User: An arginine sits beside a leucine and a methionine on one helix of my target, the G:T/U mismatch-specific DNA glycosylase from Nitrospirota.

Target: MTKQPLLPDHLRPELNIVFVGINPGRRSAELGHHYAGHSNRFWKLIYDANLVPEPLSYRDDGRLPEWGLGLTNLVSRSTASMASLTLQDYATSRLVLMEKILRYRPRVVALLGMTLYPILFPLEPKQAGRKPGPQPTTLCDATIVLLPNPSGRNASYPYHSMLEAFRTLTPWAKSGLKSRP

Starting nanobody: EVQLVESGGGLVQPGGSLTLSCAASGFPFITYYMAWYRQAPGKKRELVAGINFLGITHYMDSVKGRFTISRDNAKNSVYLQMNSLRAEDTAVYYCATLSYSGGRVPPESQFRLWGQGTLVTVSS

Modelled complex:
């Protein structure tokens, strides 16, 4: 018997954009699908930003590589009990992410949550990572784009601001997706 | 506290040896690219050696075979073993790092954290 469902990554070589969340939400882990939370705006955002050609739901997460998009998380565990991670825990998670980037060589790593930036780049100046969008840093030669957490509970980023942030990914989007109105 | 602290510099005769150490704190050391730079009086700072998170090393041509960079992830430290020292190795040696961790040698402008330096003097 398999012991537990880790939320599977959706990765393949040479994707245009890999989205990195902090950790799976509870409903996402239970259903085995990324961003399955009732209030999560991820699926609507990627459609409205023209990153995918049709409206999708969490059930379609395995299809994202068809459009050059991938999904993973920094931490594989879904429980909130990991809120007090040590410096060593962050180093381990960063190493695992870097190994994935080296293996799959995505062009862009899009961080879904403003709090991920100081975790992954503690040596950057304090003013860095304060605004969504492309960052001057790379990780294993991948371009870093920083985005707000797409949870509907994120009061700091109303939908239109979050969509504007997601639209900064357009230069890397797969060609042929521009037929949207 | 985020810092790099070098030690091990000093006066040594030509043909001698020194080991430089760099102790790192306050960041997830094991995933970082670590480098030694040096700057001689009146010269531009130059990369001496680098080591990525996988332990893959790079050396400038003039030190290859004489210098060895290594890292000890348990001690959050990087070392430069310098053998067969020459007068032209006289410089202030700096430990440096950045959050980059790929296989390529990063350009100097991307290094975010630098130590204060340790002086190595090779003289008769």
């Amino acid at each position: 018997m398999t012991k537990q469902p880790l939320l599977p990554d959706h990765l393949r070589p040479e994707l245009n954009i890999v989205f990195v969340g902090i950790n799976p939400g509870r409903r996402s882990a239970e259903l085995g699908h990324h961003y399955a939370g009732h209030s999560n705006r991820f699926w609507k955002l990627i459609y409205d930003a023209n990153l995918v050609p049709e409206p999708l739901s969490y059930r379609d997460d395995g299809r994202l590589p068809e459009w050059g998009l991938g999904l993973t998380n920094l931490v594989s565990r879904s429980t909130a009990s990991m809120a007090s991670l040590t410096l060593q825990d962050y180093a381990t998670s960063r190493l695992v992410l870097m190994e994935k980037i080296l293996r799959y060589r995505p062009r862009v790593v899009a961080l879904l949550g403003m709090t991920l930036y100081p975790i992954l780049f503690p040596l950057e100046p304090k003013q860095a990572g304060r605004k969504p969008g492309p960052q001057p840093t790379t990780l294993c030669d991948a371009t870093i784009v920083l985005l707000p957490n797409p949870s509907g509970r994120n009061a700091s980023y109303p939908y239109h601001s979050m969509l504007e942030a997601f639209r900064t990914l357009t230069p890397w989007a797969k060609s042929g997706l521009k037929s949207r109105p | 506290e985020v810092q790099l602290v070098e030690s091990g510099g000093g006066l040594v005769q030509p043909g001698g040896s020194l080991t430089l150490s760099c102790a790192a704190s306050g960041f997830p050391f094991i995933t970082y690219y670590m480098a030694w730079y040096r700057q001689a009086p009146g010269k531009k700072r130059e990369l001496v050696a680098g080591i990525n998170f996988l332990g893959i090393t790079h050396y400038m041509d003039s030190v290859k075979g004489r210098f060895t960079i290594s890292r000890d992830n348990a001690k959050n430290s990087v070392y430069l073993q310098m053998n067969s020292l020459r007068a032209e190795d006289t410089a202030v040696y700096y430990c440096a790092t950045l959050s980059y961790s790929g296989g390529r040698v990063p350009p100097e402008s991307q290094f975010r954290l630098w130590g204060q330096g340790t002086l190595v003097t090779v003289s008769s």

How do they meet?

Advisor: All structures and outcomes here are computed predictions, not measurements. Numbering is sequential along each chain.

That arginine, R94, hydrogen-bonds with binder T31 in CDR1. From CDR2, F53 covers target L95, M98 and L102. Binder Y32 rests against target R94, P122 and L123, while CDR3's Y100 and R112 reach target D141 and E124.

User: What do P28->Y, T31->D, F53->W and G102->L do?

Advisor: Predicted affinity falls, and the start remains the working design. The model cannot place this binder reliably. Disturbing T31's bonds to target R94 may contribute, but no edit is isolated.

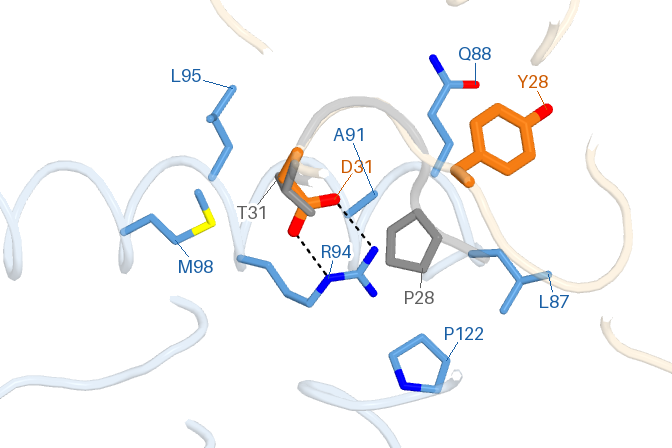
T31->D and P28->Y near target A91, R94 and P122, with old side chains gray, new ones orange and target residues blue. The close-ups each come from a single predicted structure, whose polar contacts are dashed; the text goes by what most predictions agree on, which may be fewer bonds.

User: And Y32->L, F53->Y, S99->T and L113->F?

Advisor: Predicted binding is much weaker. The original residues touched the target helix and the loop around L123, but without a dependable new pose, the cause is unclear.

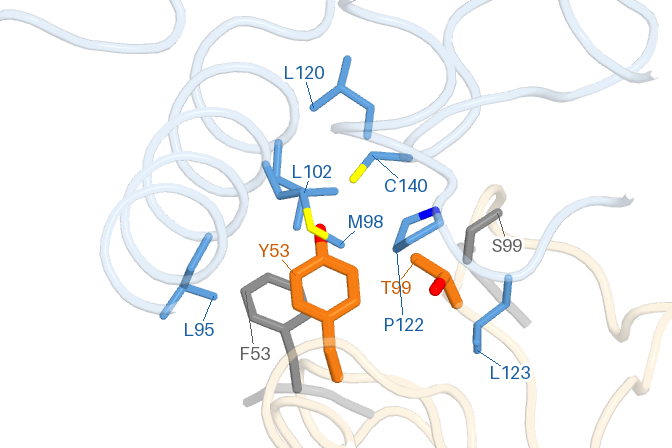
F53->Y and S99->T near target L95, M98 and L123.

User: What about L98->G alone?

Advisor: Predicted affinity rises sharply, making this the working design. The CDR3 leucine had no stable contact, and glycine only grazes target L123. Binder Y100, however, gains contact with target L120 and F121 and bonds to L120's backbone, while T31 loses its bonds to target R94. Glycine probably gives the loop room or flexibility to settle differently.

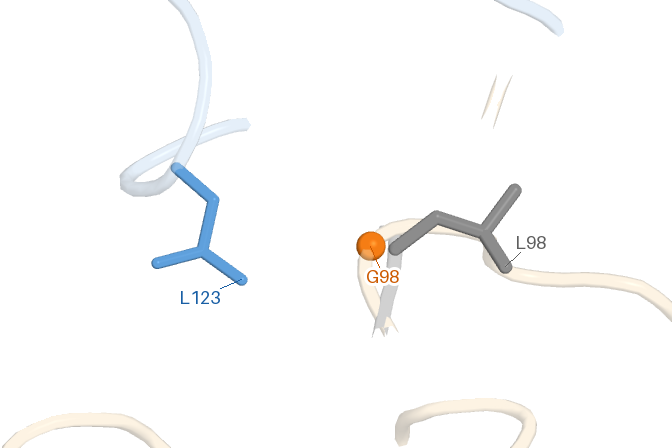
L98->G beside target L123.

User: Next, T31->A, G98->T, R104->G and R112->K?

Advisor: This step is predicted to be strongly deleterious. No reliable pose emerges. The edits trim side chains that touched target R94 and D141, alter the partner of target E124 and replace the new glycine, any of which could matter.

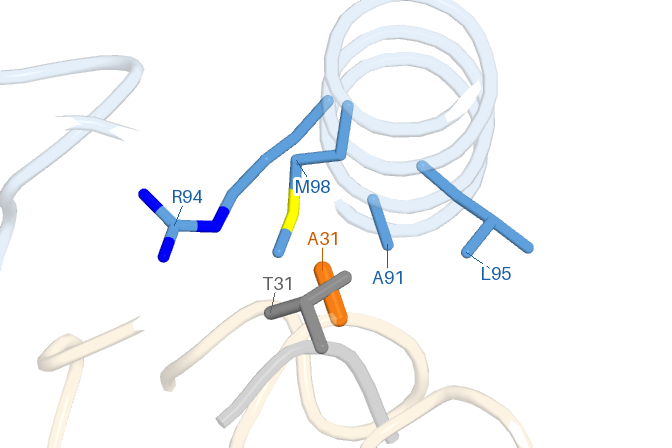
T31->A near target R94, L95 and M98.

User: How about Y32->S, Y100->A, Q110->L and R112->N?

Advisor: The modelled interaction gets far weaker. Alanine loses Y100's contacts with target M98, L120, F121 and L139, serine leaves target L123, and asparagine reduces the salt bridge with target E124 to a hydrogen bond. Lost hydrophobic cover and charge pairing plausibly both hurt.

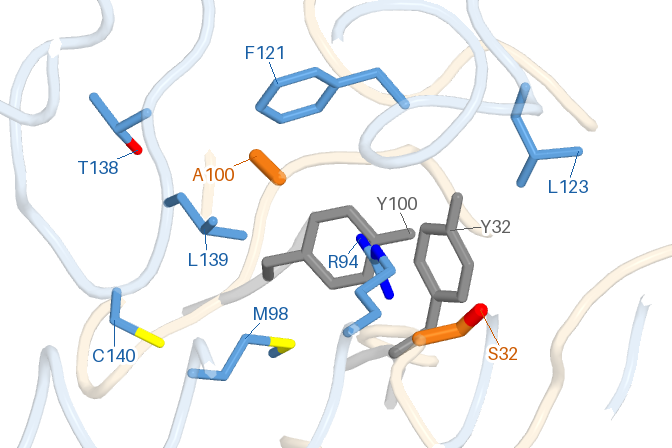
Y100->A and Y32->S near target F121, L123 and L139.

User: What follows from Y32->F and L54->R?

Advisor: Predicted binding is stronger, and both edits are kept. Phenylalanine, lacking the hydroxyl, lies against nonpolar target P122 as well as L123. Where leucine merely brushed target L102, arginine leans on it and forms a salt bridge with target E99. Either edit could supply the gain.

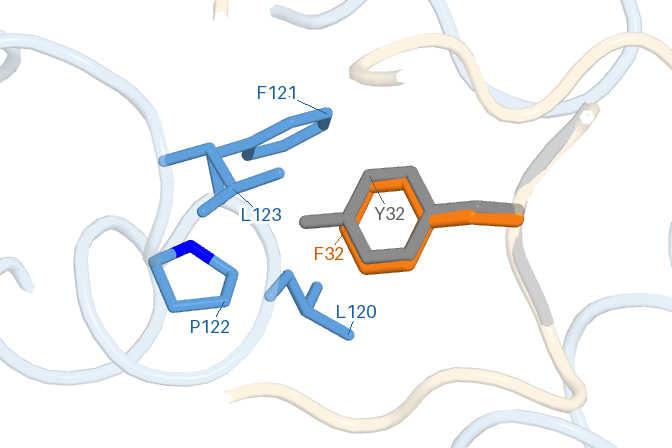
Y32->F beside target P122 and L123.

User: And P28->Q with F53->H?

Advisor: By the model, this design is much less likely to bind. Histidine hydrogen-bonds to target E99 but leaves L102, and glutamine moves from target R94 and P122 to A91. A polar bond may be poor compensation for those nonpolar contacts.

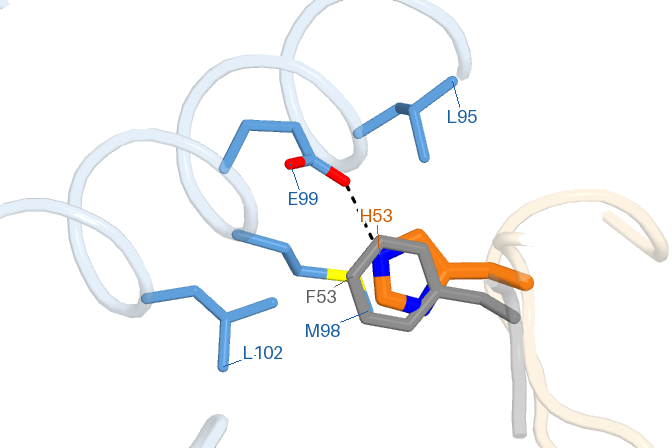
F53->H among target L95, M98, E99 and L102.

User: What of P28->R, F32->Q, Y100->M and G102->F?

Advisor: Predicted affinity drops steeply. Methionine preserves much of Y100's contact, and the new phenylalanine reaches target L102 and C140. But both polar CDR1 replacements let go of target P122, which may outweigh that gain.

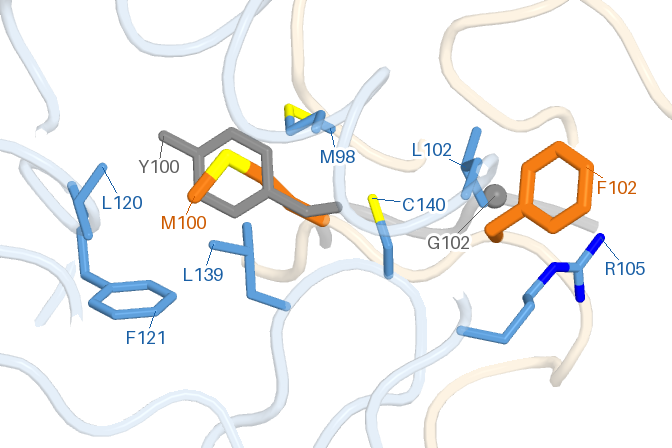
Y100->M and G102->F near target L102, F121 and C140.

User: Suppose the step is P28->Q, R104->G, R112->L and L113->P?

Advisor: The modelled interaction weakens. Removing the arginines costs a contact with target D141 and the salt bridge to target E124, suggesting that these acidic loop residues suit positive partners.

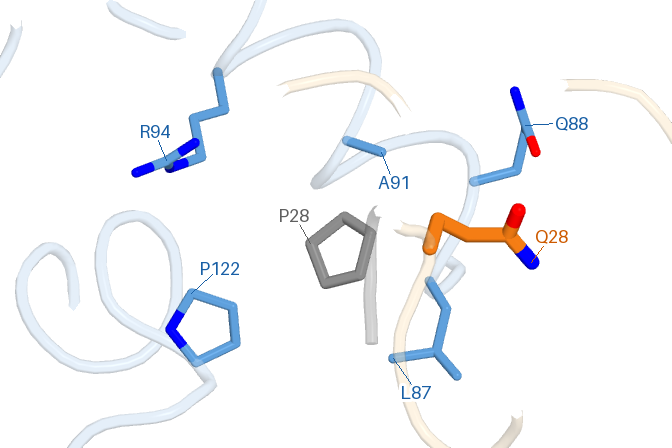
P28->Q near target L87, A91 and P122.

User: Then P28->S, F32->M, R54->Y and R112->Q?

Advisor: Predicted binding is far weaker. Methionine still touches target P122 and L123, but the salt bridges to target E99 and E124 disappear, and serine only skims the helix. Lost charge pairing is a likely contributor.

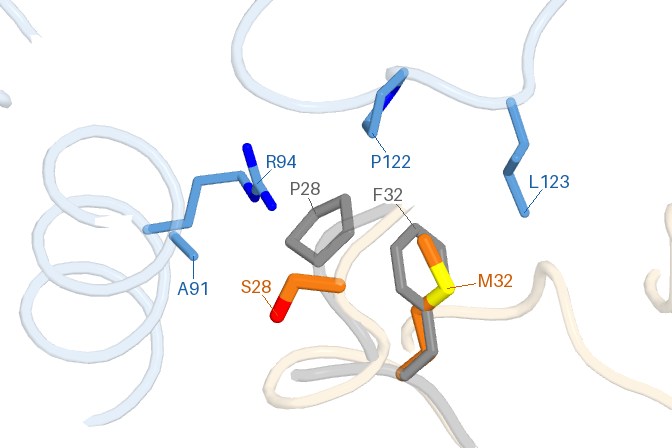
P28->S and F32->M near target A91, R94, P122 and L123.

User: How do G55->D, G103->K, P107->L and Q110->E fare?

Advisor: They are predicted to be beneficial and all join the working design. Position 103, previously without a stable contact, makes a backbone hydrogen bond to target D141. Binder T31 regains its bonds to target R94, which F32 now touches too. The other new residues make no lasting target contact, so their share is unexplained.

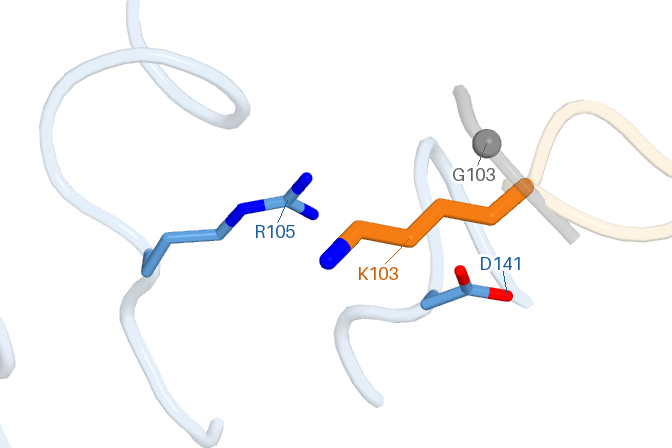
G103->K near target R105 and D141.

User: What does S101->I do by itself?

Advisor: Predicted affinity falls a long way. Serine hydrogen-bonded to the backbone of target C140. Isoleucine bonds there through its own backbone and adds contacts with target R94, M98, F121 and L139, yet binder T31 and K103 lose their backbone bonds. Its bulk may push those neighbours out of position.

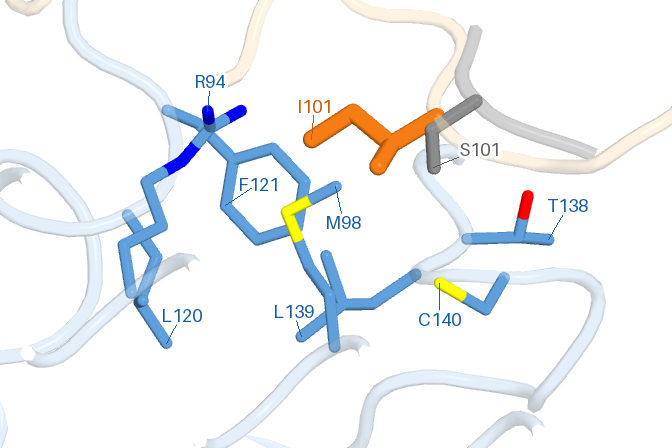
S101->I among target R94, M98, F121, L139 and C140.

User: And R54->Q with G98->Q?

Advisor: The pair is predicted to be highly deleterious. Q54 loses the salt bridge to target E99, while Q98 makes no stable contact and may restrict the loop. Their effects cannot be separated.

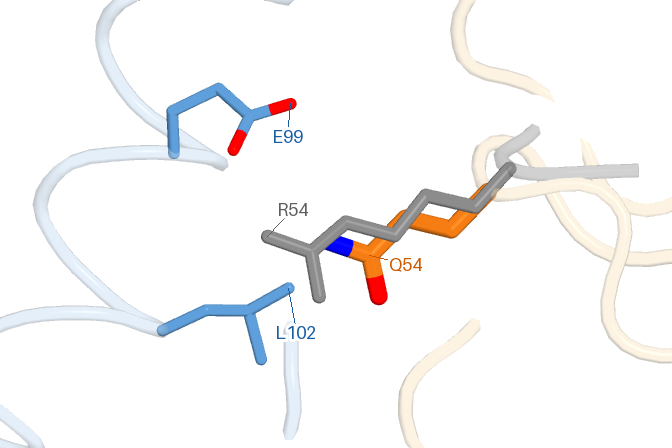
R54->Q beside target E99 and L102.

User: What about F32->Y, F53->Y, R54->S and K103->G?

Advisor: The model finds this less likely to bind. The pose shifts, Y32 retains only target L123, and the links from binder 54 to target E99 and from binder 103 to target D141 vanish. New contacts by Y100 apparently fail to compensate.

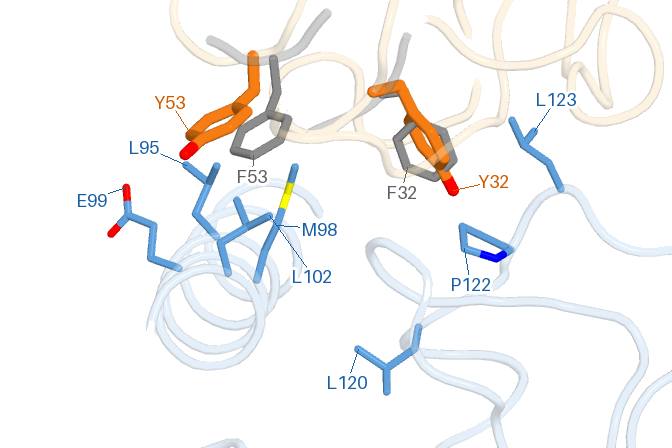
F53->Y and F32->Y near target M98, E99, P122 and L123.

User: And F32->Y and F53->Y with R54->Q and G98->L?

Advisor: The modelled interaction becomes much weaker. In a shifted pose, Y53 leaves target L95 and M98 to hydrogen-bond with R105 and D141, and the bridge to target E99 is gone. Restoring binder L98 probably adds to the damage, given its earlier single edit.

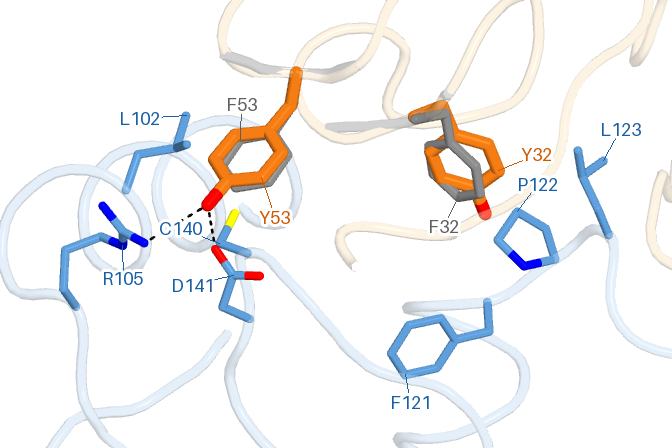
F53->Y and F32->Y near target R105, L123 and D141, with the old binder laid onto the new pose.

User: What happens with P28->A, S99->Y, R112->Y and L113->V?

Advisor: Predicted affinity goes down. Where S99 bonded to target E124, tyrosine spreads across F121, L123, E124 and T137. However, R112's salt bridge is lost, as are the bonds from Y100 and K103 to target D141, perhaps costing more than the ring adds.

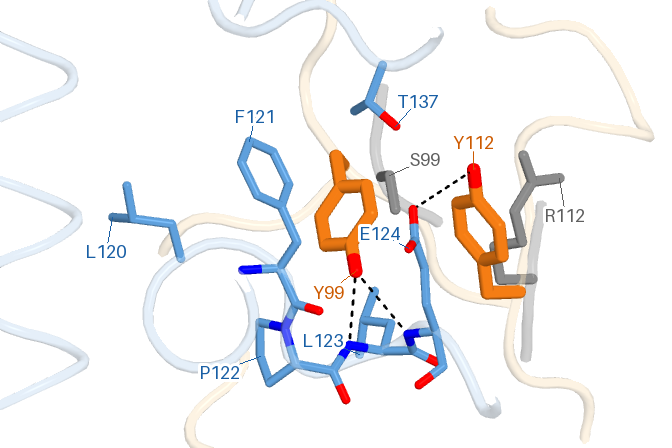
S99->Y and R112->Y near target F121, L123, E124 and T137.

User: How about F27->L, P28->A, F32->D and K103->W?

Advisor: Predicted binding weakens greatly. Aspartate forms a salt bridge with target R94, but the edited CDR1 residues abandon target P122 and L123. Tryptophan trades the bond to target D141 for contact with L102. The new charge pair seemingly cannot repay those losses.

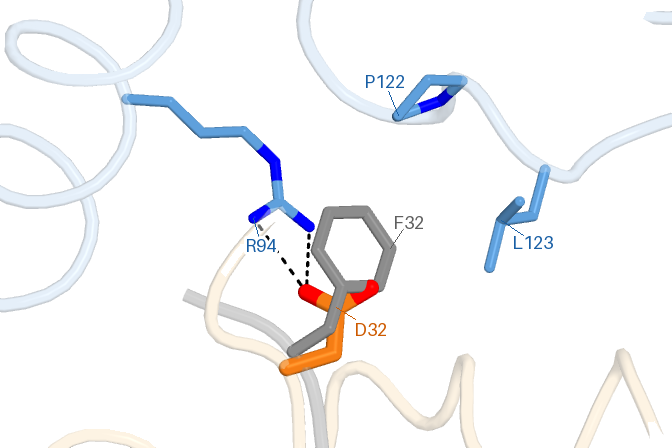
F32->D near target R94, P122 and L123.

User: Which design comes out best?

Advisor: The working design carrying Y32->F, L54->R, G55->D, L98->G, G103->K, P107->L and Q110->E. Its predicted affinity is far above the start's, and its interface is confidently modelled.

Sequence: EVQLVESGGGLVQPGGSLTLSCAASGFPFITFYMAWYRQAPGKKRELVAGINFRDITHYMDSVKGRFTISRDNAKNSVYLQMNSLRAEDTAVYYCATGSYSGKRVPLESEFRLWGQGTLVTVSS

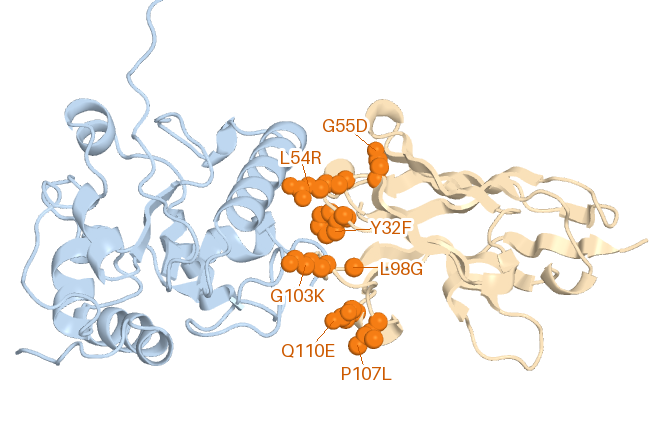
The whole final complex, with the target pale blue, the binder pale orange and side chains that differ from the start as orange spheres.

User: So what does this target want from a binder?

Advisor: The predictions favor nonpolar cover flanked by positive charges. Binder F27, P28 and F32 cover target P122 and L123, F53 covers target L95, M98 and L102, and T31 hydrogen-bonds to target R94. Arginines at binder 54 and 112 pair with target E99 and E124.

In CDR3, they favor glycine at 98 over leucine and a small serine at 101 over isoleucine, the only preferences isolated by single edits. That loop offers hydrogen bonds from S99, Y100, S101 and K103 to target E124, C140 and D141.

The grouped edits argue, less directly, against polar replacements at binder 28, 32 and 53, against neutralizing R54 or R112, and against bulk that adds contact at the expense of existing bonds.